The target is formamidopyrimidine-DNA glycosylase: MPELPEVETTRRGIAPHLEGAAVSGIVVRQPRLRWPVPENLSPLLNGQRLNSVGRRGKYLLLNFAPGSLLLHLGMSGSLRVLPNGTPPQRHDHFDLEFDNNSLLRLRDPRRFGAVLWQPTGECHELLARLGLEPLREGSMATICIRSANHAASPSSS

The starting binder is a nanobody, numbered sequentially along its chain: DVQLVESGGGLVQPGGSLRLSCAASGFTLRNYIVGWFRQAPGKEREFIGAINFLFGITYYEVSEKGRFTISRDNSKNTLYLQMNSLRPEDTAVYYCAALDLDDDILVFDYWGQGTLVTVSS

Modelled complex:
Amino acid sequence: MPELPEVETTRRGIAPHLEGAAVSGIVVRQPRLRWPVPENLSPLLNGQRLNSVGRRGKYLLLNFAPGSLLLHLGMSGSLRVLPNGTPPQRHDHFDLEFDNNSLLRLRDPRRFGAVLWQPTGECHELLARLGLEPLREGSMATICIRSANHAASPSSS
Amino acid sequence: DVQLVESGGGLVQPGGSLRLSCAASGFTLRNYIVGWFRQAPGKEREFIGAINFLFGITYYEVSEKGRFTISRDNSKNTLYLQMNSLRPEDTAVYYCAALDLDDDILVFDYWGQGTLVTVSS
């Protein structure tokens, strides 16, 4: 099961290869993970430049101008940077292709991972529930906490 | 008090079928992934599969696909496991367990006591 240190290692491993590159394509081979994969990712992301790779809890945040793509590795998942055109294998469920001849590939044998979309200026409810990150890193958590406080809590019942 | 209770275990002949149930009390399964595990004597606990109660998405360990079917009934707050073409190696204690769909730390926190399935001629 990926723990916080493994998620941070993943963030550090993918950011240098992909930050600054633009999305050239998206392939969804399995749309039903822990949550359904959003259907309209291609029109949202094609041509968009990846500005940064962040982390909030066990979520990786791929930050683009129109919003963030949230990735969670679940219990068994992994992300790898591979050359475009690399043949998929079993459990390779989601690819984000970039114009620098690289792709980011989600492998998730149990499908407990997640691919979610958070428009700019919003905070996804799943991130809002995480609370503050430790102050030592202290940047992104403050913004999301403010958004969660104004966006209202889940209804009772 | 939160509880999961399995039922429907028993003795069955090879090639037979059995349907297990797992009922939850004290909480609703609607926002959970609920799964089946089994443990044969002297072996590690083994994941069989699960269902997302909110979306109805099923997840099967590959080796069990085709013989076992997982379903749920939201109105009865109950998980089911239909087991067909049973073999002696399916003999085990079967457990249900629940994982909060929204939790960042994905751990099966709630466990039933188990129900024994014996496949023997």

All structures and binding effects here are computed predictions, not laboratory measurements.

True or false: swapping the binder's Asp103 to Ser, Ile105 to Asp, Leu106 to Asp and Val107 to Asn strengthens predicted binding. In this stretch of CDR3, Leu106 rests against the target's Arg34, His72 and Gly74, Ile105 grazes its Lys58, and the other two make no lasting contact.

False; predicted binding gets weaker, and the starting design remains the template, the best design so far. No reliable bound structure emerges. Putting a charge in Leu106's snug site may be costly, but the four swaps cannot be separated.

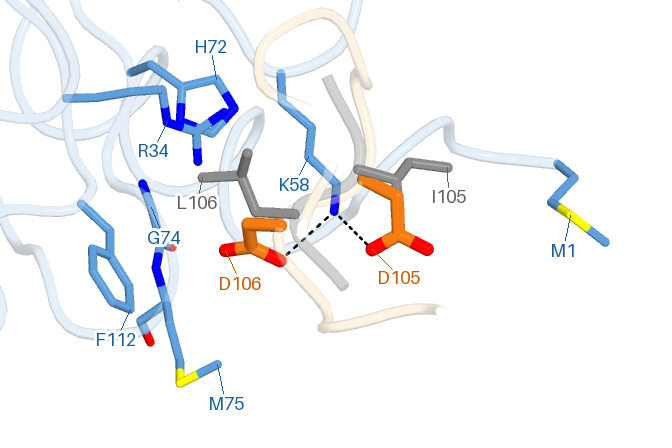
Leu106 to Asp and Ile105 to Asp, old side chains gray and new ones orange, with target residues including Arg34, Lys58 and His72 in blue. The close-ups each come from a single predicted structure, whose polar contacts are dashed; the text goes by what most predictions agree on, which may be fewer bonds.

Can you say whether the binder attaches better after swapping Thr58 to Ile in CDR2 and Leu101 to Ile in CDR3? Thr58 makes a backbone hydrogen bond to target Arg111. Leu101 makes one to target Arg34 and leans on Arg34 and Trp35.

Yes, it is predicted to attach far better, and this becomes the template. Both backbone bonds persist, while Ile101 loses the leucine's packing, so the contacts do not explain the gain.

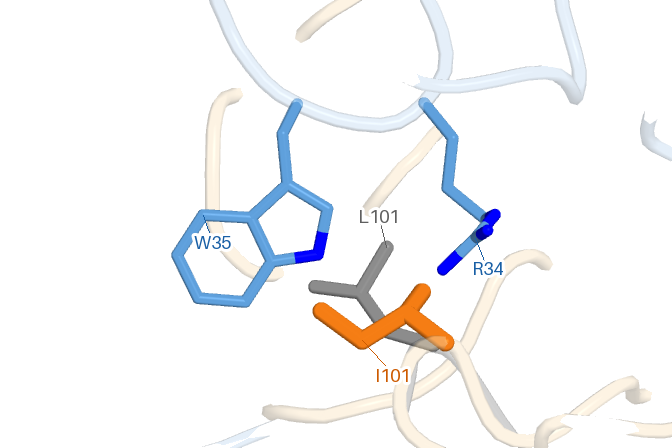
Leu101 to Ile beside target Arg34 and Trp35.

Relative to the template, would Ile101 to Leu, Asp102 to Glu, Ile105 to Asp and Leu106 to Asp be expected to raise or lower binding? Ile101 bonds to target Arg34, and Asp102 touches target Leu126 and forms a salt bridge with Arg129. Ile105 grazes target Lys58, while Leu106 meets target Arg34, His72, Gly74 and Phe112.

Lower it, most likely, so the template stays. Leu101 and Glu102 reach target Trp35, Asp105 makes a backbone bond to target Lys58, and Asp106 forms salt bridges with target Arg34 and Lys58. However, the binder shifts, and CDR2 loses its hydrogen bonds to target Leu33 and Arg111. The new charge pairs apparently fail to make up for that.

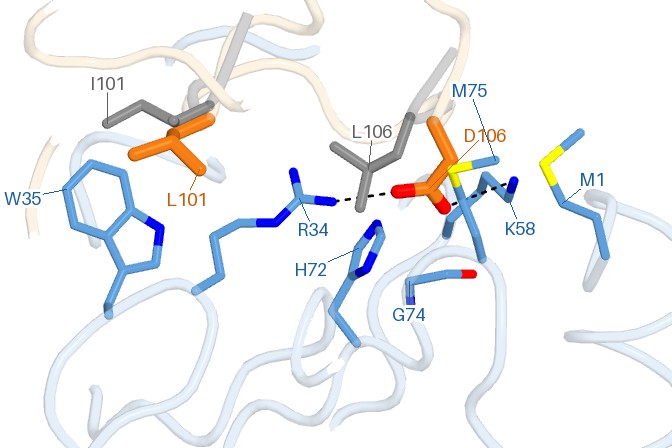
Leu106 to Asp and Ile101 to Leu with target Arg34, Trp35, Lys58 and Met75.

Does swapping Ile58 to Val and Asp104 to Phe leave predicted affinity intact? Ile58 bonds through its backbone to target Arg111. Asp104, in CDR3, sits against the target's Gly57, Lys58, Tyr59 and Leu130, hydrogen bonding to its His72 and the Lys58 backbone.

No, predicted affinity drops sharply, and neither swap is kept. The binder cannot be placed with confidence. A plausible cause is that phenylalanine adds bulk and cannot make aspartate's side-chain hydrogen bonds.

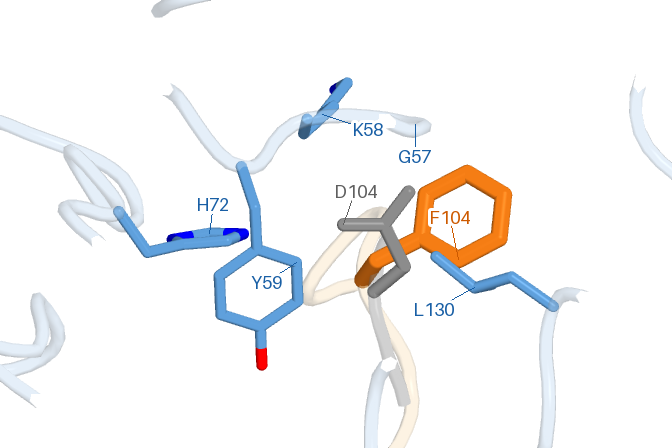
Asp104 to Phe among target Gly57, Lys58, Tyr59, His72 and Leu130.

True or false: Asp102 to Glu, Asp104 to Ser, Ile105 to Asp and Leu106 to Asp together strengthen predicted binding. The old residues span the target from Arg129, held by Asp102, through Lys58 and His72 to Arg34, touched by Leu106.

False; predicted binding gets much weaker, and the template stands. No dependable arrangement is found, perhaps because two closely fitted residues, Asp104 and Leu106, change at once.

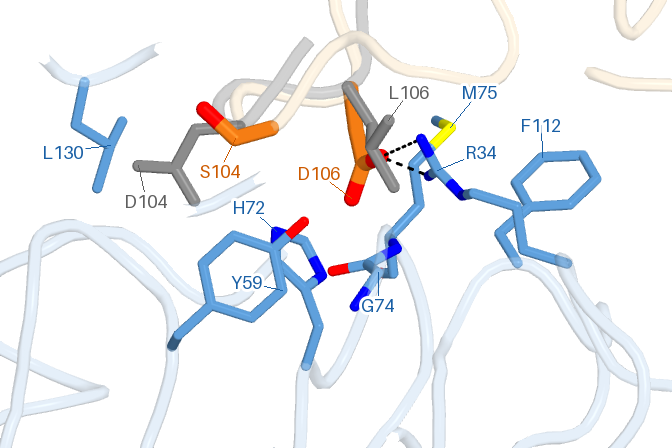
Leu106 to Asp and Asp104 to Ser with target Arg34, Tyr59, His72 and Phe112.

Does the binder attach better after the single swap of Ile101 to Tyr? The isoleucine's contact is its backbone bond to target Arg34.

No, it is predicted to attach far less well, and the swap is dropped. There is no trustworthy bound structure to inspect, but a site that accepts leucine and isoleucine may lack room for an aromatic ring.

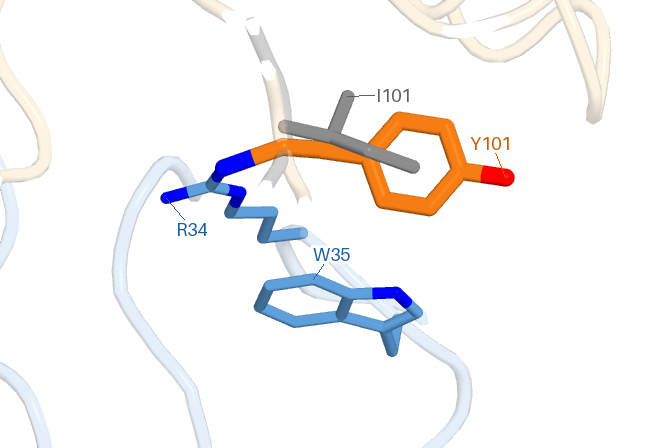
Ile101 to Tyr beside target Arg34 and Trp35.

Would Asp102 to Glu alone be expected to raise or lower binding? Asp102 touches target Leu126 and pairs with Arg129, but also lies near the target's negatively charged Glu125.

Raise it, most likely, and Glu102 joins the template. It keeps both contacts without the close approach to Glu125, and binder Asp103 gains a salt bridge to Arg129. The longer side chain probably eases repulsion while preserving attraction.

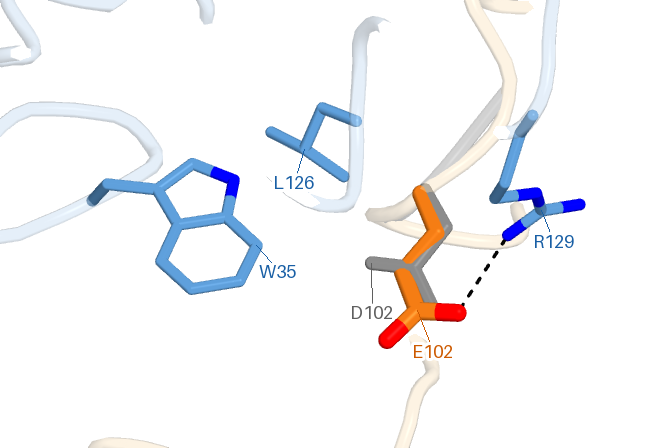
Asp102 to Glu with target Trp35, Leu126 and Arg129.

Do Ile58 to Thr, Ile101 to Leu, Asp103 to Ser and Phe108 to Trp leave predicted affinity intact? Ile58 bonds to target Arg111, Ile101 now contacts target Arg34 and Trp35, and Asp103 pairs with target Arg129. Phe108, in CDR3, lies on target Met75 and Phe112.

No, predicted affinity actually increases, and all four swaps enter the template. Thr58, Leu101 and Trp108 keep their predecessors' contacts, Ser103 gives up the salt bridge and only brushes target Arg34, and binder Leu106 gains contact with Met75. Tryptophan may cover the hydrophobic patch more fully, though this round isolates no single swap.

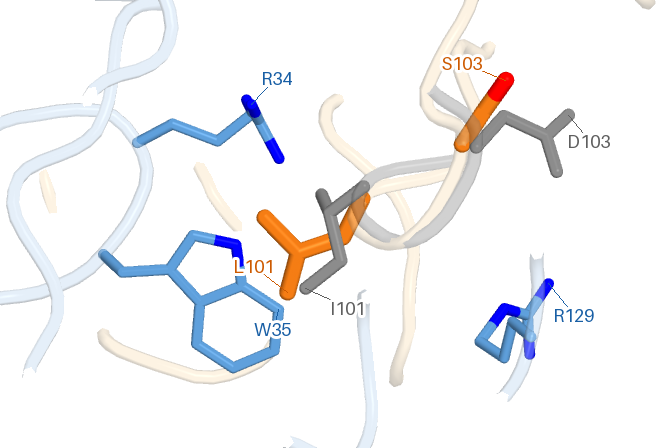
Ile101 to Leu and Asp103 to Ser with target Arg34, Trp35 and Arg129.

True or false: swapping Ile57 to Glu and Ile105 to Phe strengthens predicted binding. Ile57, in CDR2, lies against target Arg32, while Ile105 scarcely reaches target Lys58.

False; predicted binding gets much weaker, and the template is unchanged. Glu57 still touches Arg32 but forms no salt bridge, and Phe105 settles against target Leu4 and Lys58. The contacts offer no clear explanation, although an unpaired charge at the interface could be costly.

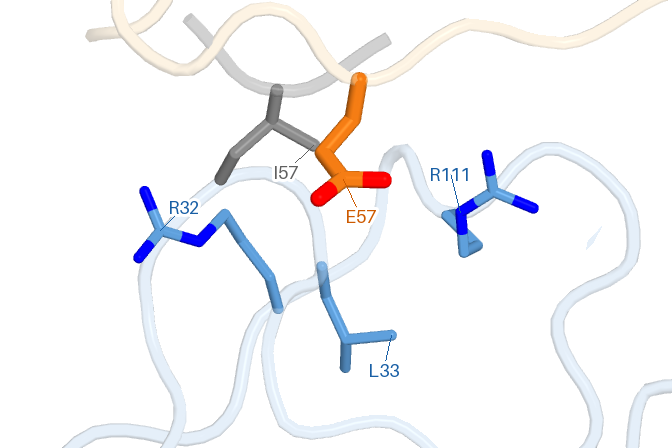
Ile57 to Glu near target Arg32, Leu33 and Arg111.

Can you say whether the binder attaches better after Asp100 to Trp, Glu102 to Asp, Leu106 to Asp and Val107 to Asp? In CDR3, Asp100 and Glu102 both pair with target Arg129. Leu106 nestles among target Arg34, His72, Gly74 and Met75, the last of which Val107 grazes.

No, it is predicted to attach far less well, and none is kept. The binder moves: Trp100 meets target Leu130, Glu133 and Arg136, Asp102 bonds to the backbone of target Met140 and Ala141, and Asp106 and Asp107 find no stable partner. Losing both salt bridges and the leucine's packing probably unseats the loop.

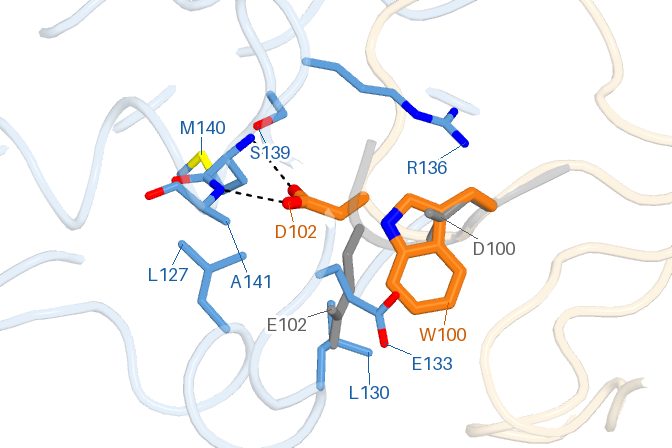
Glu102 to Asp and Asp100 to Trp near target Leu130, Arg136 and Met140, with the old binder laid onto the new pose.

Relative to the template, would Ile105 to Asp alone be expected to raise or lower binding? Ile105 has only a glancing contact with target Lys58.

Neither; it would likely leave binding about the same, so the template keeps isoleucine. Asp105 merely skims target Met1 and Lys58. Binder Leu99 loses contact with target Met75, and Asp104 with target Tyr59, at little apparent cost. This suggests that the earlier losses involving Asp105 owe more to the accompanying swaps.

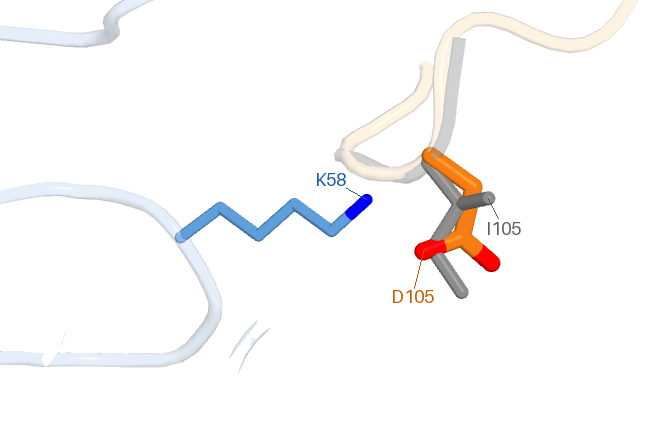
Ile105 to Asp beside target Lys58.

Do Phe55 to Trp and Gly56 to Trp, both in CDR2, leave predicted affinity intact? Phe55 rests on target Trp35 and Pro36, and Gly56 just reaches target Arg32.

No, predicted affinity drops steeply, and the template stays. Trp55 keeps the same partners and Trp56 finds no steady one, while binder Asp104 loses its contact with target Gly57 and a hydrogen bond to His72. The added bulk may disturb how the whole binder sits.

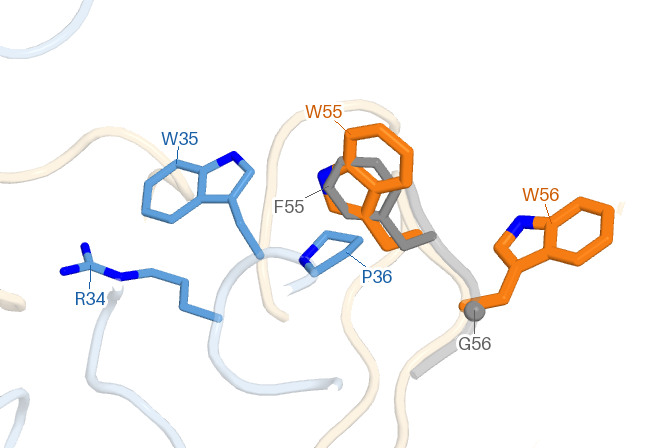
Phe55 to Trp and Gly56 to Trp with target Arg34, Trp35 and Pro36.

True or false: swapping the binder's Tyr59 to Phe strengthens predicted binding. This CDR2 tyrosine hydrogen bonds to the backbone of target Leu33 and presses against Leu33, Arg111 and Phe112.

False; predicted binding gets much weaker, so tyrosine is retained. Phe59 loses those contacts and touches target Arg110 instead. Since only a hydroxyl is removed, its hydrogen bond probably holds the ring in place.

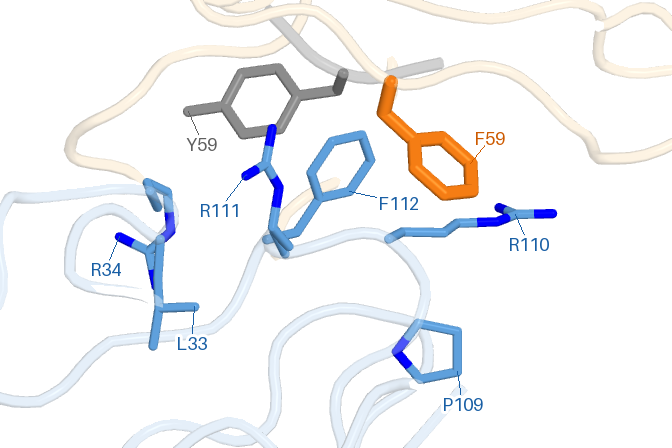
Binder Tyr59 to Phe with target Leu33, Arg110, Arg111 and Phe112.

Does the binder attach better after Asp100 to Phe and Asp104 to Leu? Asp100 pairs with target Arg129, and Asp104 hydrogen bonds to target Lys58 and His72.

No, it is predicted to attach far less well, and both aspartates stay. Phe100 hardly reaches Arg129, while Leu104 lies against that arginine and loses the hydrogen bonds. Hydrophobic side chains seem poor substitutes for these polar links, though each swap's share is unknown.

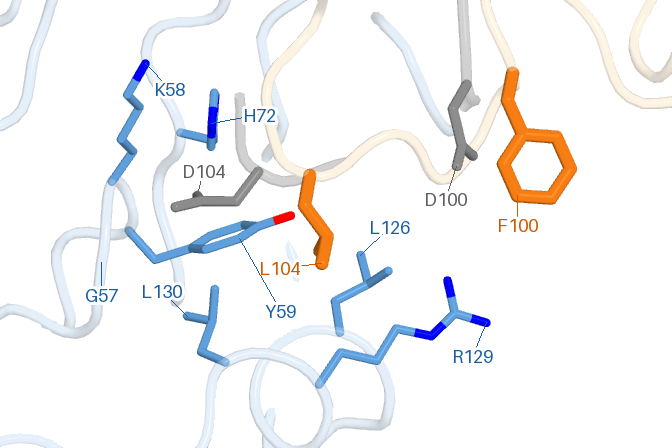
Asp104 to Leu and Asp100 to Phe with target Lys58, His72 and Arg129.

Would Leu101 to Ile and Leu106 to Phe be expected to raise or lower binding? Leu101 contacts target Arg34 and Trp35, and Leu106 contacts target Arg34, His72, Gly74 and Met75.

Lower it, most likely by a wide margin, leaving the template as it is. Ile101 keeps the leucine's contacts, whereas Phe106 trades His72 for target Phe112. Since isoleucine is tolerated at 101 in earlier templates, a poorly fitting ring at 106 is the likelier cause.

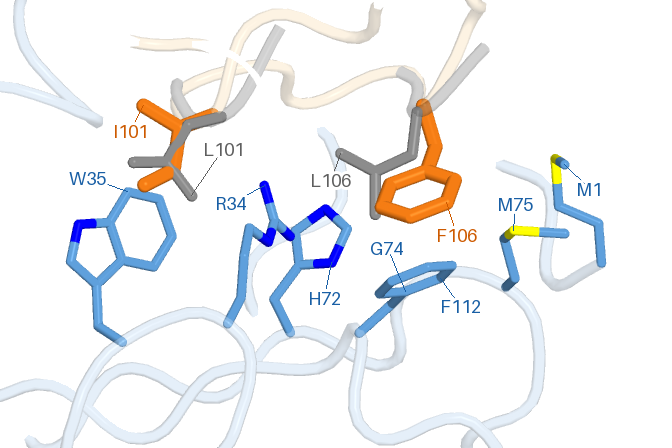
Leu106 to Phe and Leu101 to Ile with target Arg34, Trp35, His72 and Phe112.

The best design in the series carries Asp102 to Glu, Asp103 to Ser and Phe108 to Trp, and is predicted to bind far better than the start: DVQLVESGGGLVQPGGSLRLSCAASGFTLRNYIVGWFRQAPGKEREFIGAINFLFGITYYEVSEKGRFTISRDNSKNTLYLQMNSLRPEDTAVYYCAALDLESDILVWDYWGQGTLVTVSS

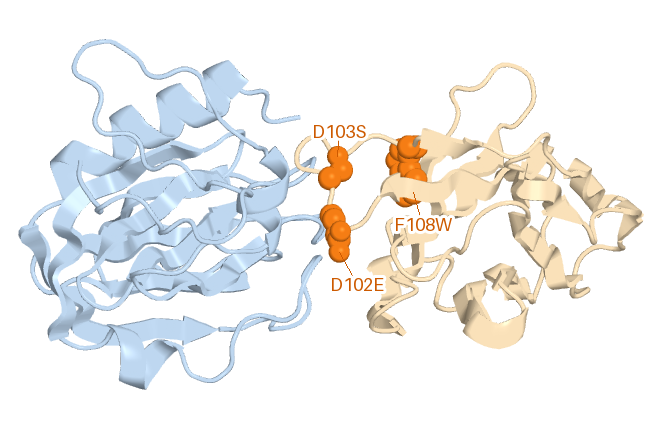
The whole final complex, target pale blue and binder pale orange, with side chains that differ from the start as orange spheres.

For this target, the predictions favor polar anchors surrounded by well-sized hydrophobic residues. Single swaps support the binder's Tyr59, whose hydroxyl reaches the target's Leu33 backbone, and Glu102, which pairs with target Arg129. Combined swaps suggest keeping Asp100 for that same arginine and Asp104 for target Lys58 and His72.

For packing, they favor leucine or isoleucine at binder position 101 beside target Arg34, Leu106 against target His72 and Gly74, and an aromatic residue at 108, possibly best as tryptophan, over target Met75 and Phe112. They disfavor tyrosine at 101 and, with less certainty about individual causes, any tested replacement of Asp104, aspartate or phenylalanine at 106, paired tryptophans at 55 and 56, and Glu57 combined with Phe105.